# Reshaping a minibinder against a Flavobacteriales four-helix bundle protein

The starting design is a helical minibinder of 80 residues, and its target is a four-helix bundle protein from Flavobacteriales, or possibly one domain of it.

Target sequence: MIISVKLAPETLFLVHKVLLDEIQTKPADTRAKKALKSILIELFNVFVKKCISYGNSPNGRSRTVNLKYYQADKLCDILCSLLQSASFGMNEYNKLDMLKNELHQKLL

Starting design: MKEKKAEKVFLRLASKNKEELKSLLKEVEKPLEKIEEIIKNEEEQEEDKEEFAKQLILMAEVFEEYAKFLKELLEELENE

Predicted complex (target, then binder):
Amino acid sequence: MIISVKLAPETLFLVHKVLLDEIQTKPADTRAKKALKSILIELFNVFVKKCISYGNSPNGRSRTVNLKYYQADKLCDILCSLLQSASFGMNEYNKLDMLKNELHQKLL
Amino acid sequence: MKEKKAEKVFLRLASKNKEELKSLLKEVEKPLEKIEEIIKNEEEQEEDKEEFAKQLILMAEVFEEYAKFLKELLEELENE
Repeated sequence: MIISVKLAPETLFLVHKVLLDEIQTKPADTRAKKALKSILIELFNVFVKKCISYGNSPNGRSRTVNLKYYQADKLCDILCSLLQSASFGMNEYNKLDMLKNELHQKLL
Repeated sequence: MKEKKAEKVFLRLASKNKEELKSLLKEVEKPLEKIEEIIKNEEEQEEDKEEFAKQLILMAEVFEEYAKFLKELLEELENE
């Protein structure tokens, strides 16, 4: 099952930043944690490709990101946790919160 | 201390060897160089396009952090 979201450039790059930080702060020193981190890396690679593609032709248009159900679920969890604890500017918070809510609805 | 294990797992799960990481770094550096030149030129202009400039600055920060991460991974592989 594929979950699709259409992301404005700022949101696309904010997610890239969030996921890279998550990869660097979550150790994977057990077999179970390595399995969970592999999902995170797959999710990150989706955003890497989209961001590089946008960066080569930055035209201001939104990009569709297609996620497997478990990737969308992981992203939603990350955003939920981050929005409760991290300090963002109002604009960035709203964009990530809108994405989190969209993901939550589509995962029902 | 445990960062070396996490880095090795990341490299395997990213499915990248040294040559693939170097290629990916070049792919990131190309748009980054273009974006930085645009930002430099816009800093010399009037403030009419502040939202676009803010987006370009975010893009540059994101690509710079990723390139730094890739360079650190490459350095670790070369020291093994």

The binder's helix 3 makes most of the contact. Its Leu58, Met59, Val62 and Phe63 surround the target's Phe13, while its Tyr66 and Phe69 reach the target's Leu20. From helix 2, binder Val28 and Pro31 rest on target Ile52 and Gly55, respectively.

All structures and binding outcomes here are predictions from a modeled interface, not measurements. Each mutant is made from the best design so far and compared with it. Replacements are always in the binder.

## 1. L24M + V28K

In helix 2, Leu24 grazes the target's Val48 and Ile52, and Val28 packs against that same Ile52. Predicted binding is far weaker, and the starting design stays. The mutant has no reliable pose. A charged lysine may suit this nonpolar patch poorly, though the methionine could also contribute.

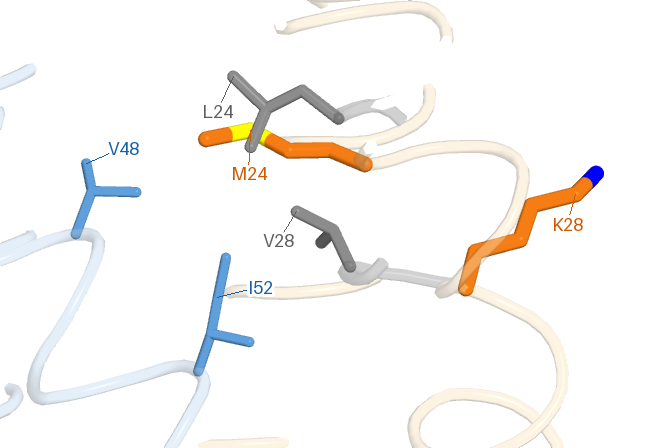
L24M + V28K near target Val48 and Ile52, with the mutant laid onto the earlier pose, old side chains gray, new ones orange and target residues blue. The close-ups each come from a single predicted structure, whose polar contacts are dashed; the discussion ignores those that don't recur across predictions.

## 2. V28E + Y66R

Val28 sits on the target's Ile52, and Tyr66 of helix 3 lies across target His16, Leu20, Phe44 and Val48. This pair also makes predicted binding much weaker, leaving no dependable placement. Both replacements bring charge to largely hydrophobic surface, a likely cost.

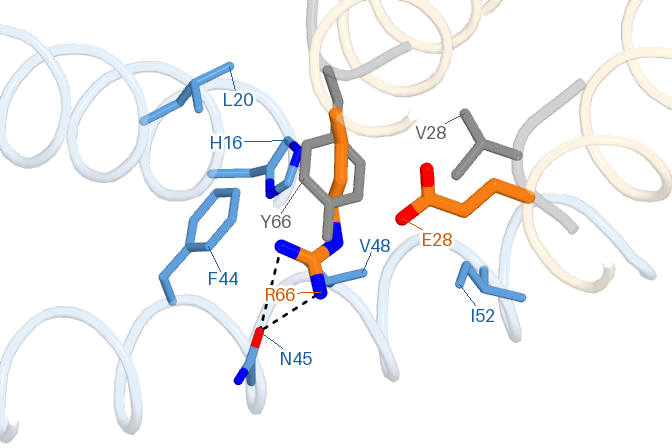
Y66R + V28E with target His16, Leu20, Phe44, Val48 and Ile52.

## 3. F10E + E27Q

Phe10 of helix 1 brushes the target's Ile23, and Glu27 of helix 2 brushes its Ile52. Predicted binding is about the same, so neither replacement is kept. Glu10 has no lasting target contact, while Gln27 settles against target Ile52. These marginal contacts appear to matter little.

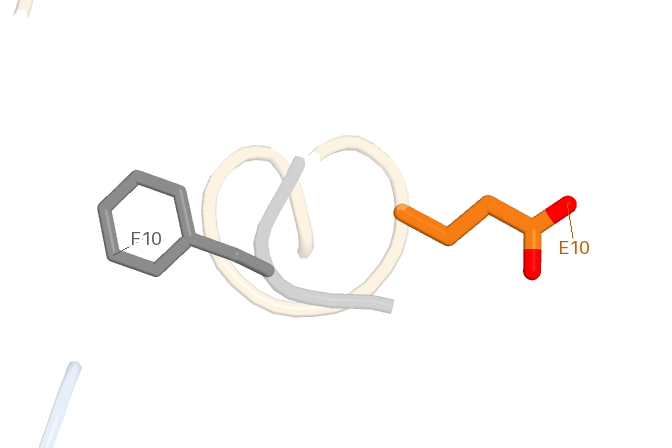
F10E, with the old binder laid onto the new pose and no target residue close enough to draw.

## 4. F10V + E46G

Phe10 has only its light touch on target Ile23, and Glu46, in a loop, makes no steady contact. Predicted binding is stronger, making this the best design so far. Neither new residue holds onto the target, although binder Lys34 gains a hydrogen bond to the backbone of target Asn56. Contacts at the replaced sites do not explain the gain.

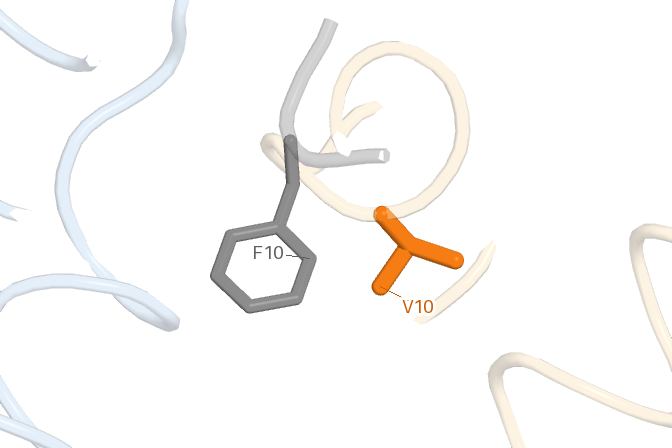
F10V, with the old binder laid onto the new pose and no target residue within drawing range.

## 5. L24H + I35V

In helix 2, Leu24 skims the target's Val48 and Ile52, while Ile35 has no consistent partner. The pair leaves predicted binding essentially unchanged and is dropped. His24 keeps the same faint contacts and Val35 just reaches target Gly55, suggesting that both positions are peripheral.

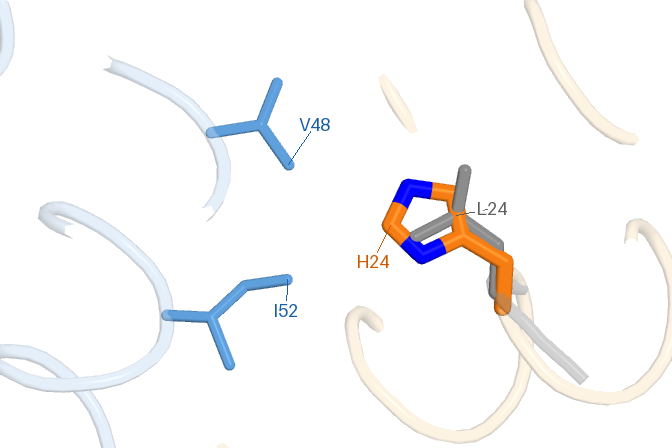
L24H beside target Val48 and Ile52.

## 6. K34V + Q55L

Lys34 of helix 2 hydrogen-bonds to the backbone of target Asn56. Gln55 of helix 3 packs on target Pro9 and Tyr54 and hydrogen-bonds to the latter. The mutant has stronger predicted binding, and both replacements are carried forward.

Val34 now rests on target Asn56 and Pro58, and Leu55 on target Pro9 and Glu10. Binder Val28 and Tyr66 lose their packing on target Ile52 and Leu20, respectively. Nonpolar contact with the proline rings may outweigh exposed hydrogen bonds, which water can readily replace.

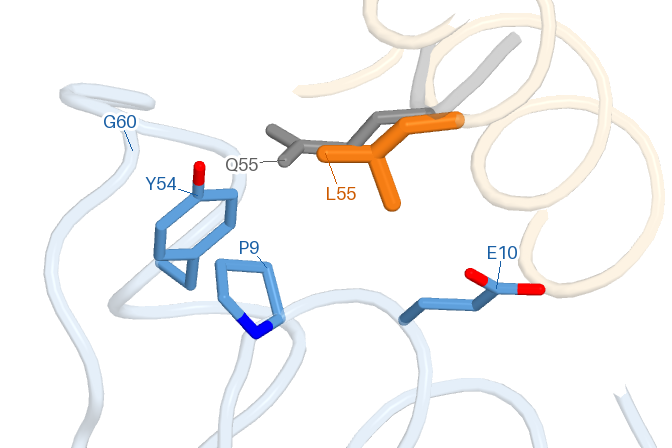
Q55L among target Pro9, Glu10 and Tyr54.

## 7. K5R + V9E

Neither Lys5 nor Val9, both in helix 1, touches the target consistently. Predicted binding strengthens, and this mutant becomes the best design so far.

Arg5 remains free, but Glu9 forms a salt bridge with target Lys37, packs on target Ala28 and hydrogen-bonds to its backbone. Binder Ala6 now meets target Gln24, and binder Leu13 meets target Lys37 and Ile41. The carboxylate plausibly anchors helix 1, although it is not tested alone.

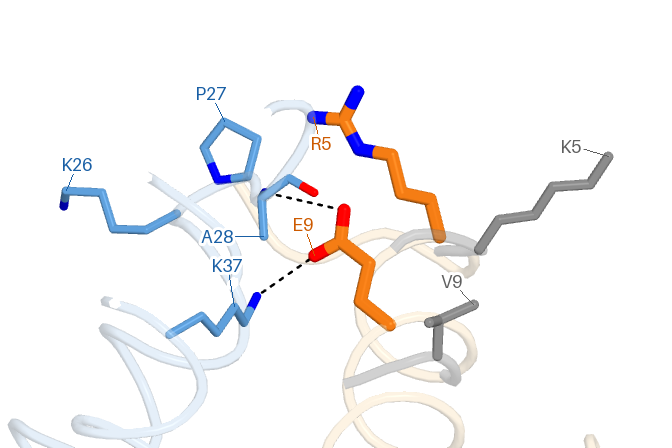
V9E + K5R near target Lys26, Pro27, Ala28 and Lys37.

## 8. E47L + L58F

Loop residue Glu47 has no steady contact, whereas Leu58 of helix 3 packs against target Glu10, Phe13 and Leu14. There is little change in predicted binding, and the pair is not kept.

Leu47 stays clear of the target. Phe58 contacts target Phe13, Leu14 and Lys17, while binder Glu61 loses its salt bridge to that lysine and binder Arg12 nears the like-charged target Lys34. Gains and losses may cancel.

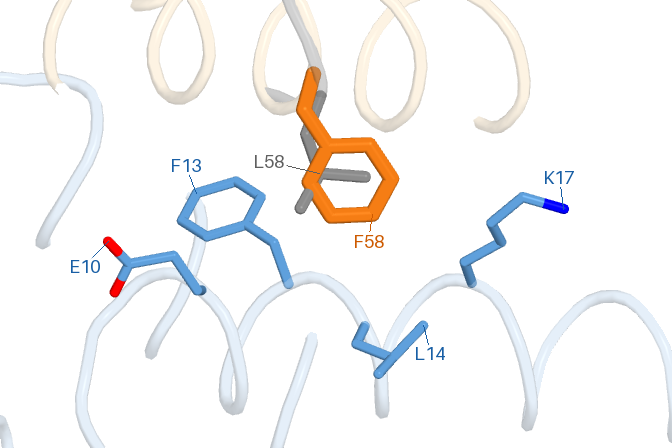
L58F with target Glu10, Phe13, Leu14 and Lys17.

## 9. R12E + M59I

Arg12 of helix 1 has no stable partner, and Met59 of helix 3 lies on target Phe13 and Tyr54. Predicted binding holds level, so the best design so far stands. Ile59 keeps both aromatic neighbors. Glu12 gains a salt bridge with target Lys34, but binder Glu61 loses its bridge to target Lys17, perhaps an even trade.

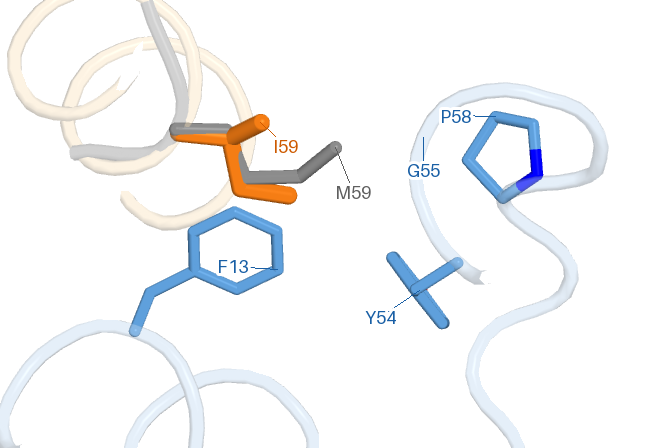
M59I near target Phe13 and Tyr54.

## 10. E65V + F69N

In helix 3, Glu65 grazes the target's Leu20, and Phe69 covers its Leu20 and Gln24. Much weaker predicted binding rules this mutant out. No trustworthy pose emerges. A small, polar asparagine probably cannot cover the leucine as the ring does, and both new residues are less favorable in a helix.

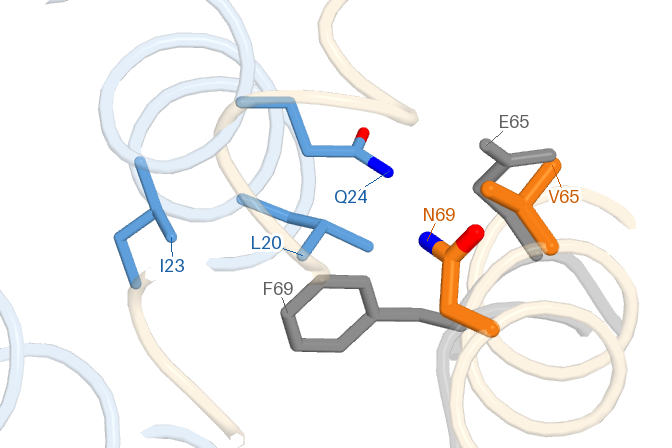
F69N + E65V, laid onto the earlier pose, near target Leu20, Ile23 and Gln24.

## 11. V28A + M59S

Val28 by now only brushes target Ile52, while Met59 packs on target Phe13 and Tyr54. Predicted binding is weaker, and the pair is discarded. Ala28 loses touch with the target, and Ser59 retains the phenylalanine but not the tyrosine. Since isoleucine is tolerated at position 59, lost hydrophobic bulk is a likely cause.

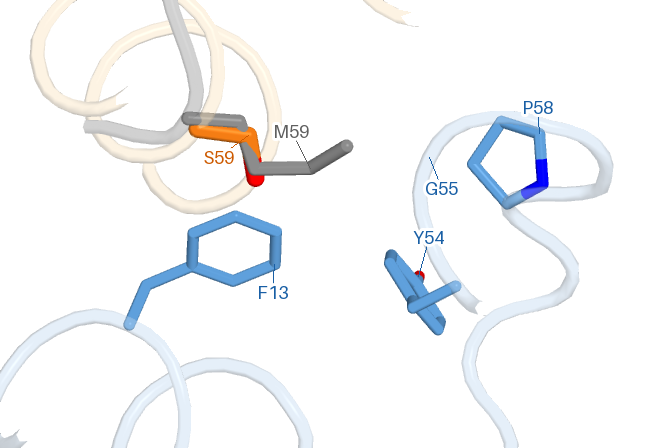
M59S near target Phe13 and Tyr54.

## 12. I38L + L55H

Ile38 of helix 2 lightly touches target Pro58, and Leu55 rests on target Pro9 and Glu10. The replacements weaken predicted binding and are set aside. Leu38 packs more fully on its proline. His55 hydrogen-bonds to target Glu10 but leaves target Pro9, again suggesting that nonpolar packing here is worth more than a hydrogen bond.

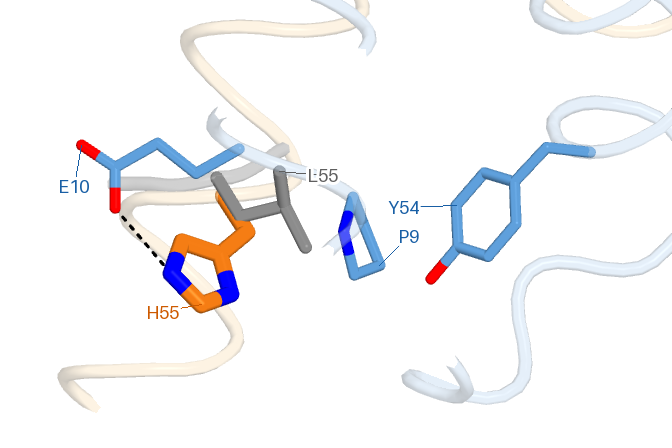
L55H with target Pro9, Glu10 and Tyr54.

## 13. A14R + L58M

Ala14 of helix 1 just reaches target Ile41, and Leu58 contacts target Glu10, Phe13 and Leu14. Predicted binding comes out weaker, so neither replacement stays.

Arg14 packs on target Ile41 and Glu42, while Met58 keeps only target Phe13 and Leu14. Binder Ala6 parts from target Gln24, and binder Glu9 loses its packing and hydrogen bond with target Ala28. The long arginine may be nudging helix 1 out of place.

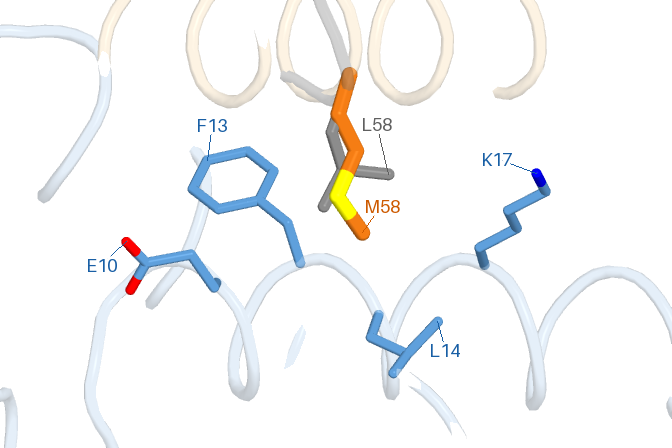
L58M with target Glu10, Phe13, Leu14 and Lys17.

## 14. L58I + V62A

Both residues lie on the target's Phe13, with Leu58 also touching target Glu10 and Leu14, and Val62 target His16. The result is weaker predicted binding, and the mutant is dropped.

Ile58 hardly reaches the phenylalanine, and Ala62 loses the histidine, as does binder Tyr66. The salt bridge from binder Glu61 to target Lys17 also goes. Earlier branching and a shorter side chain probably leave this central patch underfilled.

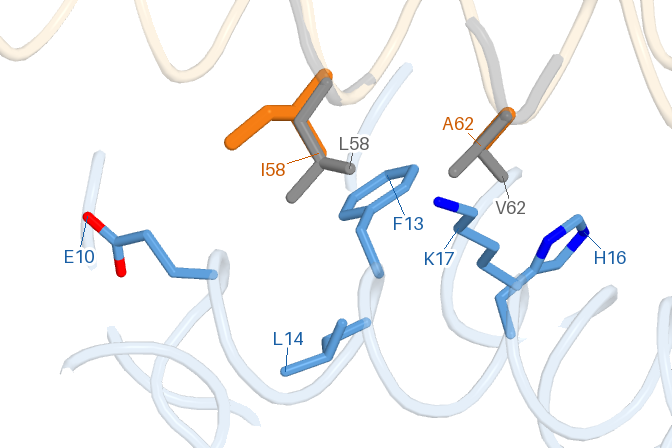
L58I + V62A around target Phe13, Leu14 and His16.

## 15. E9W + M59L

Glu9 holds target Ala28 and Lys37 through packing, a backbone hydrogen bond and a salt bridge. Met59 sits on target Phe13 and Tyr54. Predicted binding becomes far weaker, and the pair is rejected.

Leu59 preserves the methionine's partners. Trp9 packs on target Ala28, Lys34 and Lys37 but makes neither polar bond. Losing the carboxylate is the likelier cause, with bulk apparently a poor substitute for charge.

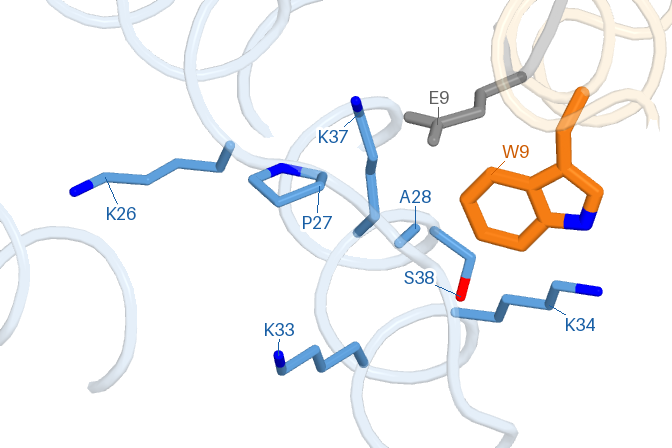
E9W among target Ala28, Lys34 and Lys37.

## 16. L55Q + F69P

Leu55 contacts target Pro9 and Glu10, and Phe69 contacts target Leu20 and Gln24. The mutant is predicted to bind much more weakly and is not kept. Its placement is uncertain. Earlier designs dock with Gln55, so suspicion falls mainly on the proline, which removes the aromatic ring and tends to break helices.

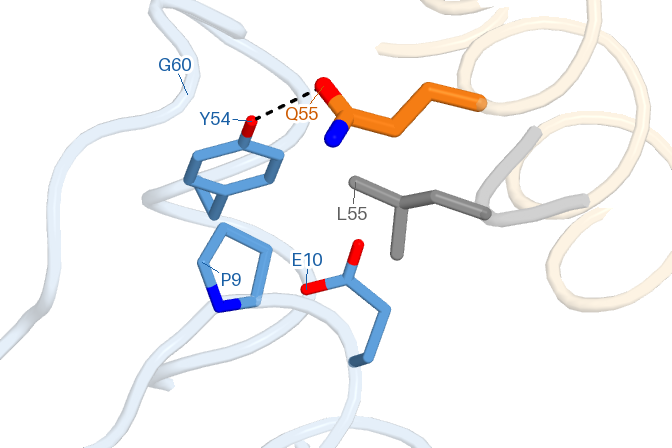
L55Q near target Pro9, Glu10 and Tyr54.

## 17. A14T + L58F

Ala14 is in faint contact with target Ile41, and Leu58 packs on target Glu10, Phe13 and Leu14. Together the replacements give stronger predicted binding and a new best design so far.

Thr14 packs on target Ile41, and Phe58 spans target Phe13, Leu14 and Lys17, though binder Glu61 again loses its salt bridge. Threonine may fill a small gap without the crowding suspected for arginine. L58F brings no net gain alongside E47L, which hints at a role for Thr14, but neither replacement is tested alone.

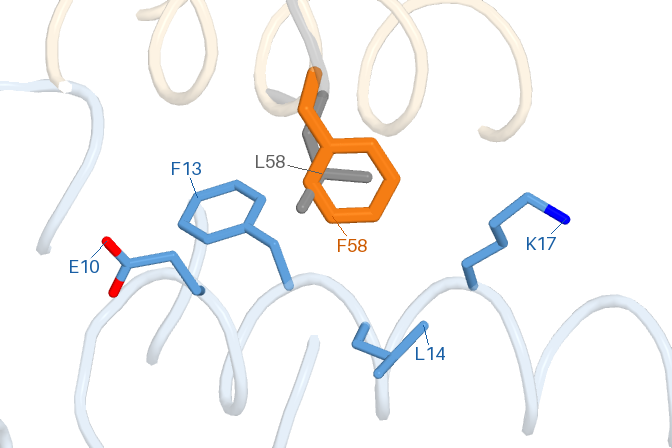
L58F against target Glu10, Phe13, Leu14 and Lys17.

## 18. I35V + M59I

Ile35 grazes target Gly55, and Met59 packs on target Phe13 and Tyr54. Predicted binding barely moves, so the pair is not adopted. Val35 lightly touches target Gly55 and Pro58, and Ile59 retains both aromatic partners. These conservative replacements seem to preserve the fit without improving it.

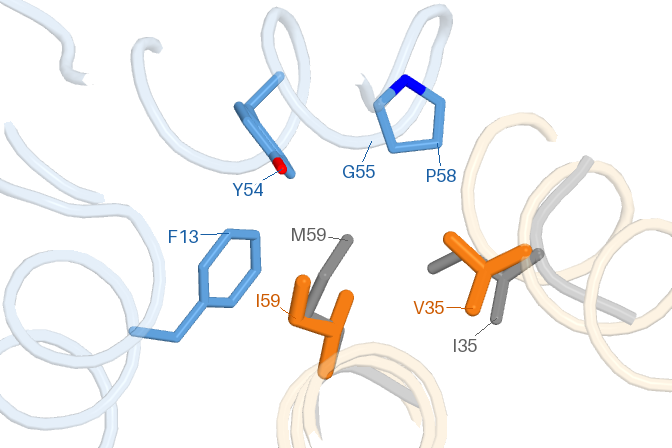
M59I + I35V near target Phe13, Tyr54, Gly55 and Pro58.

## The final design

The overall best is mutant 17, which carries K5R + V9E + F10V + A14T + K34V + E46G + Q55L + L58F. Its interface is modeled with confidence, and its predicted binding is far stronger than that of the start.

Final sequence: MKEKRAEKEVLRLTSKNKEELKSLLKEVEKPLEVIEEIIKNEEEQGEDKEEFAKLLIFMAEVFEEYAKFLKELLEELENE

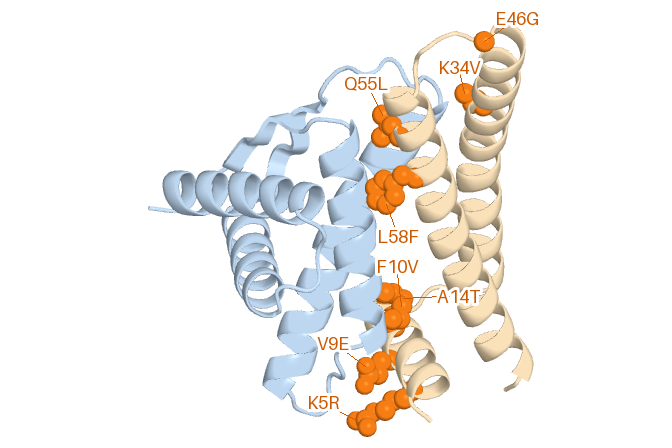
The whole final complex, with the target pale blue, the binder pale orange and side chains that differ from the start as orange spheres.

## What this target wants from a binder

Replacements come in pairs, so preferences at single positions are inferences. The predictions favor a hydrophobic face on helix 3. Around target Phe13, that means binder Phe58 or Leu58, Met59 or Ile59, Val62 and the unvaried Phe63. Further along, the binder's aromatic Tyr66 covers target His16, Phe44 and Val48, and its Phe69 covers target Leu20 and Gln24.

At one edge, the predictions favor nonpolar binder Leu55 and Val34 against target Pro9 and Pro58, respectively. On helix 1, they favor an acidic residue at position 9, pairing with target Lys37 and the Ala28 backbone, and a compact Thr14 against target Ile41.

They argue against shrinking binder residues 59 and 62, putting charge at 28 or 66, placing asparagine or proline at 69, and trading Glu9 for bulk. An added hydrogen bond or salt bridge does not reliably strengthen predicted binding when other contacts are lost with it.